# Substitutions in a minibinder against a Streptomyces DUF6879 protein

The target was a DUF6879 domain-containing protein from Streptomyces, possibly a single domain of it.

Target sequence: MEPWTRLIRRVTGEGKTVRRVRVVTEPHTPYIQWEHTTTALDEEAGEEIRWLPRHRLPESITFPVGGNDWWLYDDRLLAVGHFGPDGRVLGSELIEDPDTVAECVRLRDLLWSAAIPHPEYKP

The binder was an 84-residue helical minibinder, starting as: GRKRLTIDEIKALSEEEAEKELKSYAKEVVKALNSEDEDAFVNFFEAREAFGMVFLEKYASKGISPEEILSEVFKIIEEAEKNQ

The two are predicted to dock like this:
Amino acid sequence: MEPWTRLIRRVTGEGKTVRRVRVVTEPHTPYIQWEHTTTALDEEAGEEIRWLPRHRLPESITFPVGGNDWWLYDDRLLAVGHFGPDGRVLGSELIEDPDTVAECVRLRDLLWSAAIPHPEYKP
Amino acid sequence: GRKRLTIDEIKALSEEEAEKELKSYAKEVVKALNSEDEDAFVNFFEAREAFGMVFLEKYASKGISPEEILSEVFKIIEEAEKNQ
């Protein structure tokens, strides 16, 4: 089993949900093209991934953690990525605060209905 | 998590320095795989993102295909696991 996705496969195999909306600017930078290419592997491992072009994002949306670059682990632990202007990762932080996690869960679910499933997203 | 190199710092890396950074992040991916801590998932994605940043800046622009990119990434990670 490829180490690149092994932890994802282990977690989803335990019945935990890993679900993410990737908010992206089009046209894609090389970094986003890389993420798009590797996402098929993550989905095969059981991660649920959808894409939302930024121009489709309602202007009224407020991100509890400053942006939409975050992961939820079992809807209890929140990882926040910090990205530069070209979409590159600048750093991350870990948040366990239940109120902040709950806000991100609600936002993810809201965006999920508008987001494009990975197999259907052809940038 | 680990402090990230800026884009300018990555661009300034030699090929040898970039390979060292990639191997370092690959070791962090493997370390996260062996961790029982709840933050292993976060550290796993963090290390993968940092790896991708260095890899793309130094290698993807050299005209390699997506399949070749993935093959090279898997090779580096597998070597880190073998050397653990």
């Amino acid at each position: 089993m490829e180490p690149w996705t092994r932890l994802i496969r282990r977690v989803t195999g335990e019945g935990k949900t890993v679900r993410r909306v990737r908010v992206v600017t089009e046209p894609h930078t090389p970094y986003i093209q890389w993420e798009h290419t590797t996402t098929a592997l993550d989905e095969e491992a059981g991660e649920e991934i959808r894409w939302l072009p930024r121009h489709r994002l309602p202007e009224s949306i407020t991100f509890p953690v400053g942006g939409n670059d975050w992961w939820l682990y079992d809807d209890r632990l929140l990882a926040v990525g910090h990205f530069g202007p070209d979409g590159r990762v600048l750093g991350s932080e870990l948040i366990e605060d239940p109120d902040t996690v709950a806000e991100c869960v609600r936002l993810r679910d809201l965006l999920w209905s508008a987001a494009i499933p990975h197999p259907e997203y052809k940038p | 998590g680990r402090k990230r190199l800026t884009i300018d710092e990555i661009k300034a890396l030699s090929e040898e320095e970039a390979e060292k950074e990639l191997k370092s992040y690959a070791k962090e991916v493997v370390k996260a795989l062996n961790s029982e801590d709840e933050d292993a998932f976060v550290n796993f994605f963090e290390a993968r993102e940092a790896f991708g940043m260095v890899f793309l800046e130094k290698y993807a622009s050299k005209g390699i295909s997506p399949e070749e990119i993935l093959s090279e990434v898997f090779k580096i990670i597998e070597e880190a696991e073998k050397n653990q």

The target site included an N-terminal stretch (P3, W4, R6, L7, I8, R10), a helix carrying Y31, W34, L41 and D42, strands bearing W71, Y73, S92 and L94, and the D86–V89 loop.

Nothing was measured in the laboratory: all structures and effects on binding were computed. Each design was made from the best so far, the incumbent. Substitutions always refer to the binder.

## 1. R48L, E49T, E78K

The first design combined R48L, E49T and E78K, and predicted binding worsened greatly. Binder R48 had lain against target W4, hydrogen-bonded to its backbone and formed a salt bridge with target D42, while binder E49 had hydrogen-bonded to target Y31. Leucine could supply neither of arginine's polar links, which may have outweighed removing binder E78's negative charge beside target E2. No reliable pose emerged to check this.

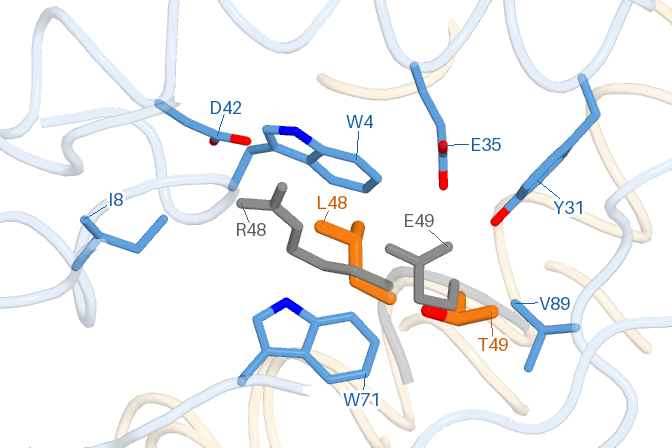
R48L and E49T overlaid on the earlier pose, with old side chains gray, new ones orange, and target residues including W4, Y31 and D42 blue. Only one of the repeated predictions is pictured each time, with dashes for its possible hydrogen bonds; the description keeps to bonds found in a majority of the models.

## 2. F41L, R48L, E49Y

Given F41L, R48L and E49Y, the model expected greatly diminished binding and could not place the binder with confidence. Besides losing R48 again, the binder gave up the F41 ring that had rested on target L7, V11 and Y73. R48L was a shared suspect, but binder E49 had also changed both times.

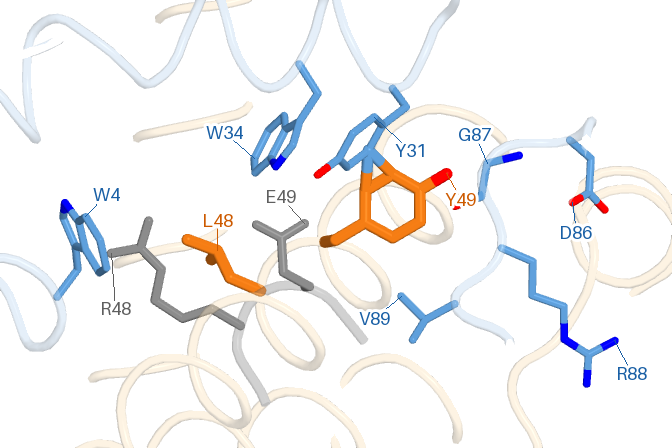
R48L and E49Y with target W4, Y31 and W34.

## 3. M53F, P66N

With M53F and P66N, affinity was predicted to increase. Binder M53 had only grazed target Y31, whereas F53 packed against it, plausibly because one aromatic ring suited another. Binder N66 likewise settled against target T37, which proline had hardly reached, and binder E46 gained a hydrogen bond to the target S92 backbone. Both substitutions were carried forward, their separate shares unknown.

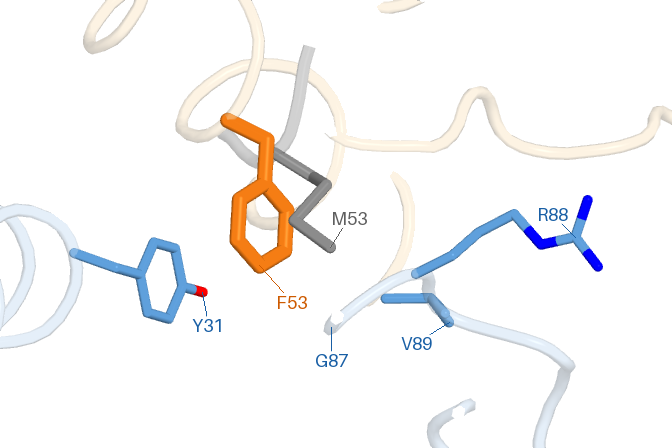
M53F with target Y31 and V89.

## 4. K3R, L56F

With K3R and L56F in place, the modelled target was engaged about as well as by the incumbent. Binder position 3 made no lasting contact in either form. The pose shifted, and binder F56 met target P30 and W34 where leucine had met target Y31, apparently an even trade of hydrophobic contacts. Neither substitution was kept.

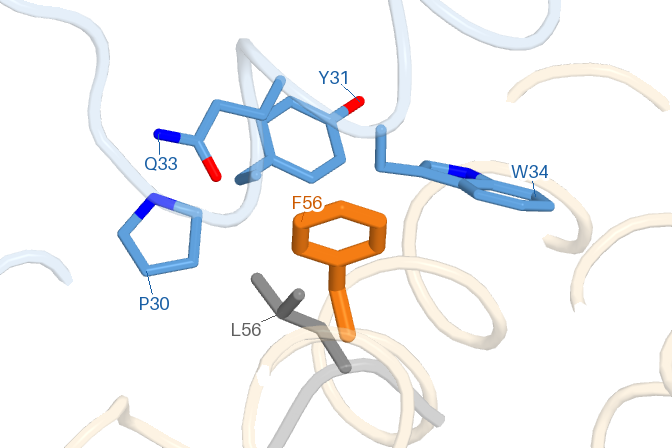
L56F with target P30, Y31 and W34.

## 5. F74K, E78N

The F74K, E78N variant fell far short of the incumbent in predicted binding. Binder F74 had covered target E2, W4 and L41. Lysine added a salt bridge to target E44 but lost target W4, while binder N78 loosened the contact with target P3. An exposed charge pair was probably poor compensation for aromatic packing.

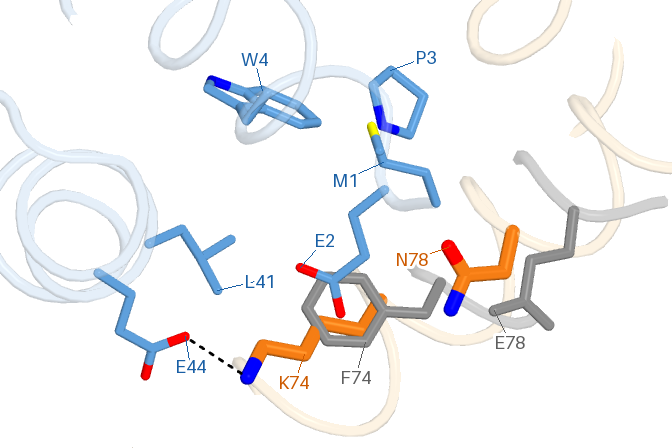
F74K and E78N with target P3, W4, L41 and E44.

## 6. F41D, V42E, F74I

With F41D, V42E and F74I, computed binding came out far weaker, with no dependable pose. Binder F41 had sat against target V18, W71 and Y73, and binder V42 against target L94. Burying two carboxylates on this largely nonpolar surface would likely have been costly, and F74I also removed a ring from beside target W4.

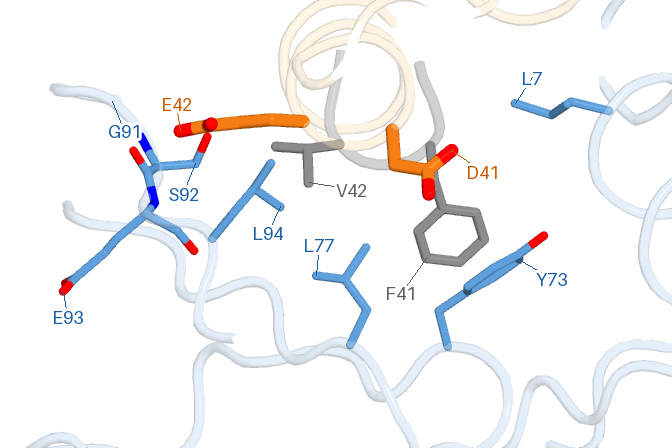
F41D and V42E overlaid on the earlier pose, with target L7, Y73 and L94.

## 7. E38M, L70F

This design introduced E38M and L70F, and predicted binding worsened sharply. Binder M38 traded a salt bridge with target R76 for contact with target L77 and L94. Binder F70 reached target T37 and T38 as well as L41. The lost charge pair, or crowding by the larger ring, may have outweighed the added packing.

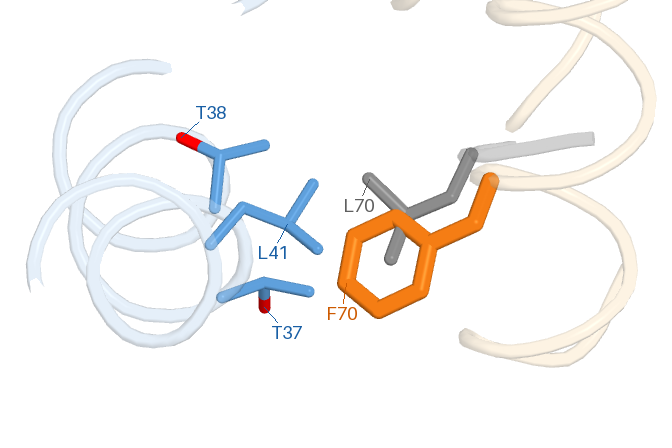
L70F with target T37, T38 and L41.

## 8. R4Y, R48K

Given R4Y and R48K, the expected binding was much diminished. Binder Y4 made a backbone hydrogen bond to target R88 and touched target V89. Binder K48 retained the packing with target W4 and the bridge to target D42, but lost the hydrogen bond to the W4 backbone, suggesting that lysine could not span both partners as arginine's branched tip had. Binder L33 also lost its backbone bond to target R10.

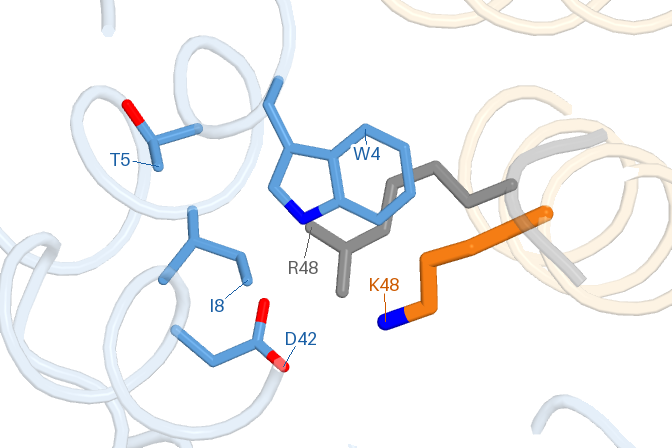
R48K with target W4 and D42.

## 9. F44Y, G52F, L70R, E81Q

After F44Y, G52F, L70R and E81Q, affinity was predicted to drop steeply, and no trustworthy pose was found. Possible causes included a hydroxyl added among target W4, L7 and I8, a bulky ring replacing glycine near target W34, a charge beside target L41, and loss of the salt bridge to target R6. These could not be separated.

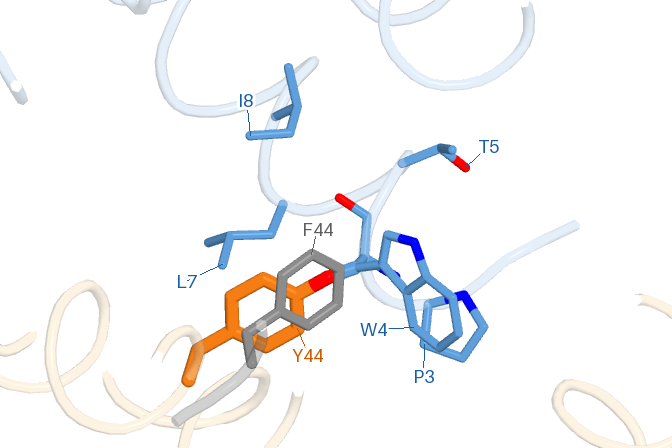
F44Y with target W4, L7 and I8.

## 10. F51E, F55W, I77L

With F51E, F55W and I77L in place, predicted engagement was far worse and the binder's placement uncertain. Binder F51 and I77 had both leaned on target W4, and binder F55 on target W34. A carboxylate beside the W4 ring seemed the harshest change, although the other two also reshaped hydrophobic contacts.

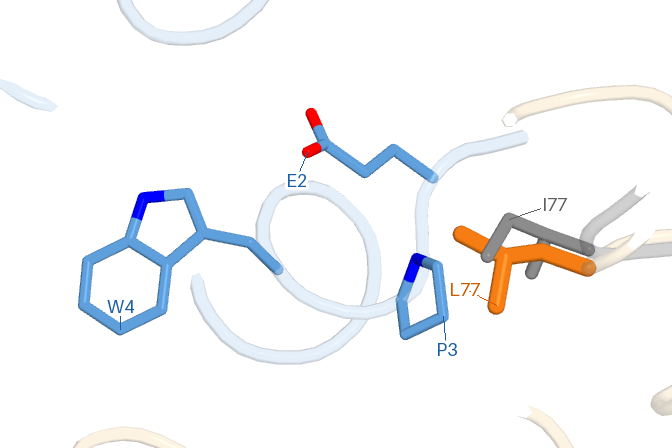
I77L with target E2, P3 and W4.

## 11. F53M, E81Y

The F53M, E81Y variant underperformed the incumbent in modelled binding. Binder M53 still touched target Y31, but two gains from design 3 disappeared: binder E49 packing on that tyrosine and binder E46 bonding to the target S92 backbone. Binder Y81 replaced the salt bridge to target R6 with packing and a hydrogen bond, perhaps a poorer match for arginine.

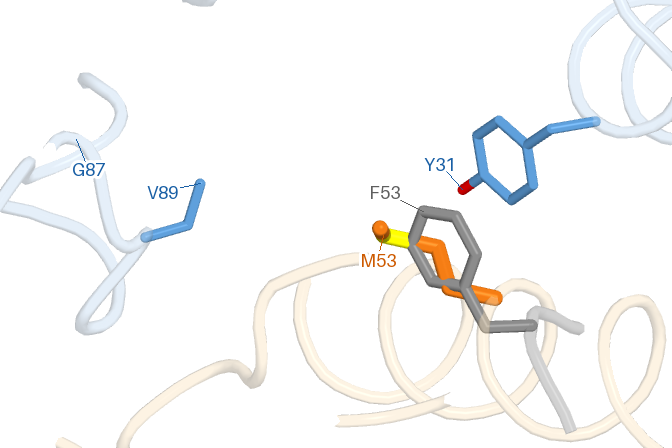
F53M with target Y31 and V89.

## 12. T6M, R48K, F51A, F53L

With T6M, R48K, F51A and F53L, computed binding came out weaker. Binder K48 again missed the target W4 backbone, and binder A51 was too short to reach that residue, so a looser hold on the tryptophan was a plausible cause. Binder M6 also lost target D86, while binder L53 stayed on target Y31.

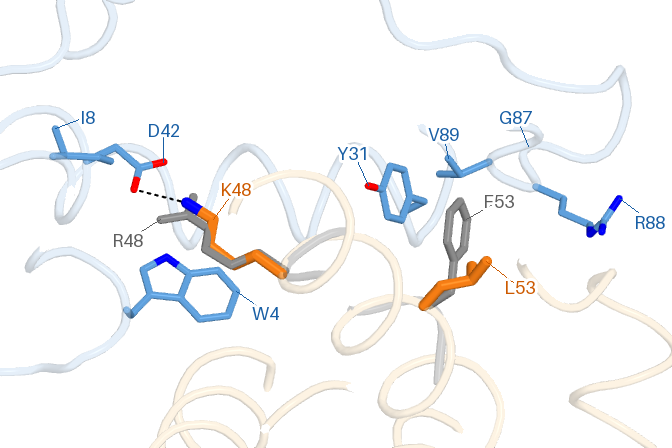
R48K and F53L with target W4, Y31 and D42.

## 13. F53I, I77L, E81W

Here the substitutions were F53I, I77L and E81W, and predicted binding worsened. Binder I53 contacted target Y31 and V89, but binder L77 lost target P3 and binder F51 came off target W4. Binder W81 lay against target P3 and R6 without a salt bridge. As in design 11, the binder's F53 ring and E81 charge were removed together, so either could have mattered.

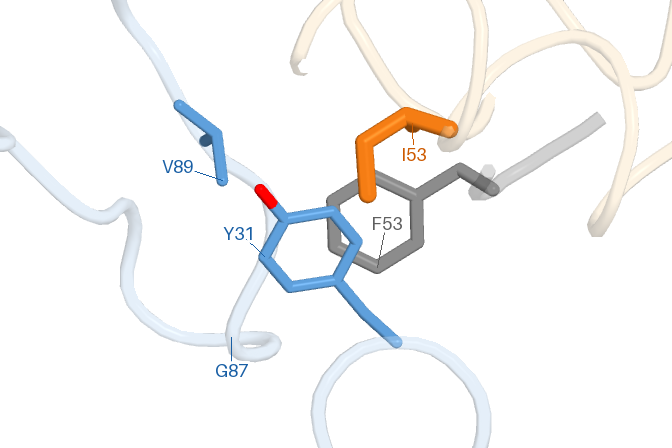
F53I with target Y31 and V89.

## 14. T6S, D39K, F45L

Given T6S, D39K and F45L, the model expected improved binding. Reversing the charge let binder K39 pair with target E96 while lying along target L94. Binder L45 packed against target W71, where phenylalanine had met target I8.

Binder S6 kept its contacts with target D86 and R88, and its smaller size may have let that loop approach: binder I7 gained a backbone-to-backbone hydrogen bond with target D86, and binder E9 a salt bridge with target R88. All three substitutions were carried forward.

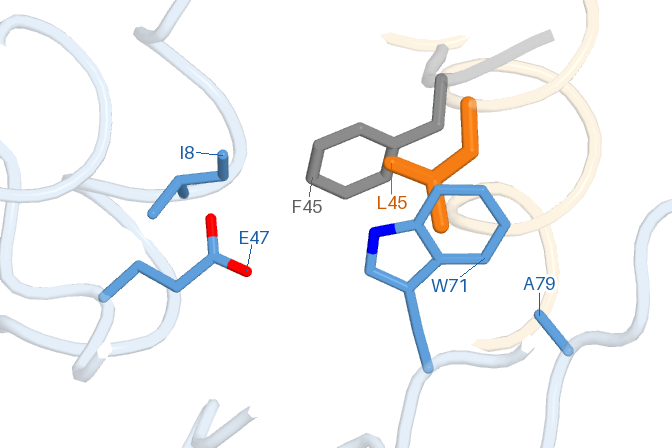
F45L with target I8 and W71.

## 15. R4Y, A32L, L33I, E78N

With R4Y, A32L, L33I and E78N, affinity was predicted to increase greatly. Neutral binder N78 hydrogen-bonded to target E2, an acid that glutamate had scarcely touched. Binder Y4 preserved arginine's contacts, binder L32 only brushed target L7, and binder I33 left that leucine but kept its backbone bond to target R10.

These modest changes did not fully explain the gain. Better seating nearby may have contributed, as binder S35 added a backbone bond to target R10 and binder F41 moved from target L77 and A79 to I8 and V11, although binder K39 lost its salt bridge. All four substitutions were kept, including two from rejected designs 5 and 8.

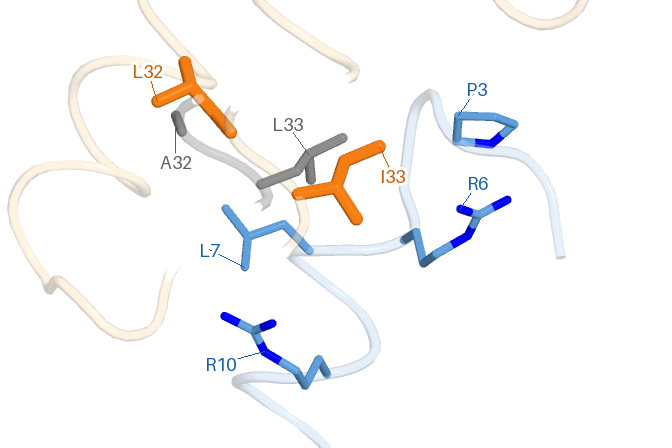
A32L and L33I with target P3, R6, L7 and R10.

## 16. Y4W, I33K, L45E, E46L

With Y4W, I33K, L45E and E46L in place, the modelled target was engaged far less well. Binder W4 kept tyrosine's contacts. However, binder K33 sat near target R6 and binder E45 near target E47, both probably repulsive pairings. The backbone bond from binder position 33 to target R10 vanished, and binder L46 could not reproduce glutamate's hydrogen bonds to target S92.

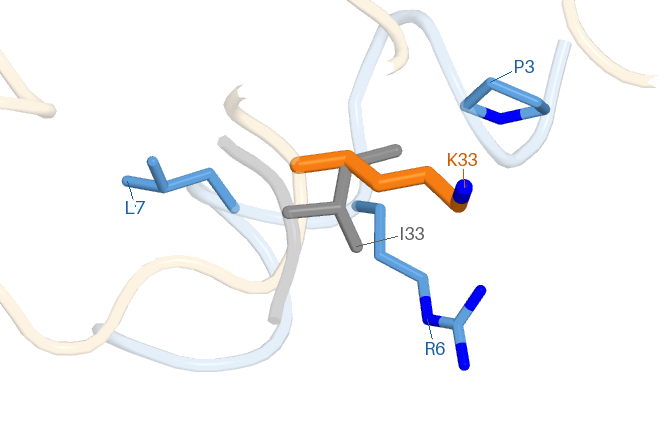
I33K with target P3, R6 and L7.

## 17. F41Y, V42N, E81M

The F41Y, V42N, E81M variant trailed the incumbent in predicted binding. Binder Y41 added a hydrogen bond to target E47, and binder N42 bonded to target W71 and S92, but these may not have repaid the cost of stripping water from polar groups. Binder M81 also gave up the salt bridge to target R6.

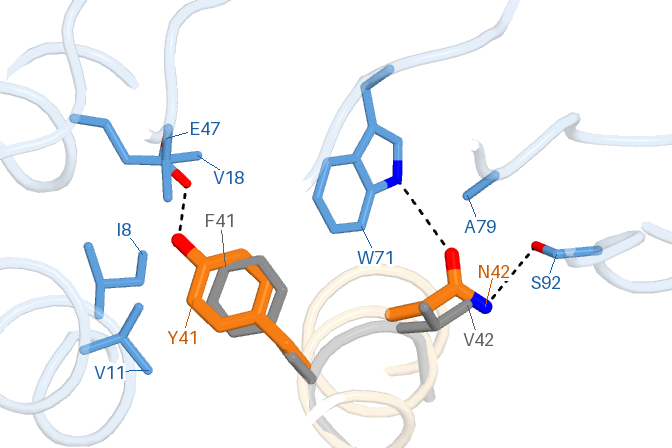
F41Y and V42N with target E47, W71 and S92.

## What the predictions favored

Design 15 was best overall, with far better predicted binding than the start. It carried R4Y, T6S, A32L, L33I, D39K, F45L, M53F, P66N and E78N.

Final sequence: GRKYLSIDEIKALSEEEAEKELKSYAKEVVKLINSEDEKAFVNFLEAREAFGFVFLEKYASKGISNEEILSEVFKIINEAEKNQ

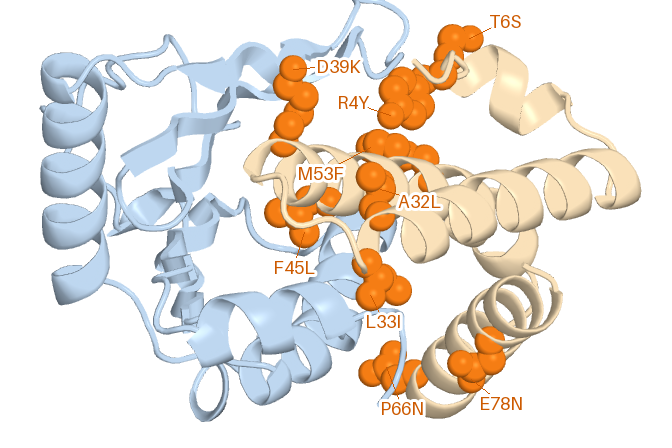
The final complex, with the target pale blue, the binder pale orange and substituted side chains as orange spheres.

Because substitutions always came in groups, preferences at single positions remained inferences. The predictions favored a hydrophobic center: binder F41, V42, F44 and L45 across target L7, I8, W71 and L94, binder F51, F74 and I77 around target W4, and aromatic binder F53 on target Y31.

Around it, they favored specific polar partners: binder R48 spanning the target W4 backbone and D42, and binder glutamates 38, 46 and 81 facing target R76, S92 and R6 respectively. At the rim, binder asparagines 66 and 78 bonded to target T37 and E2. The binder backbone held target R10 through positions 33 and 35, and the target D86–R88 loop through positions 4 and 7.

The predictions disfavored polar or charged groups in the hydrophobic center, new like-charge pairs, trading the glutamates' polar bonds for packing, and replacing binder R48, even with lysine.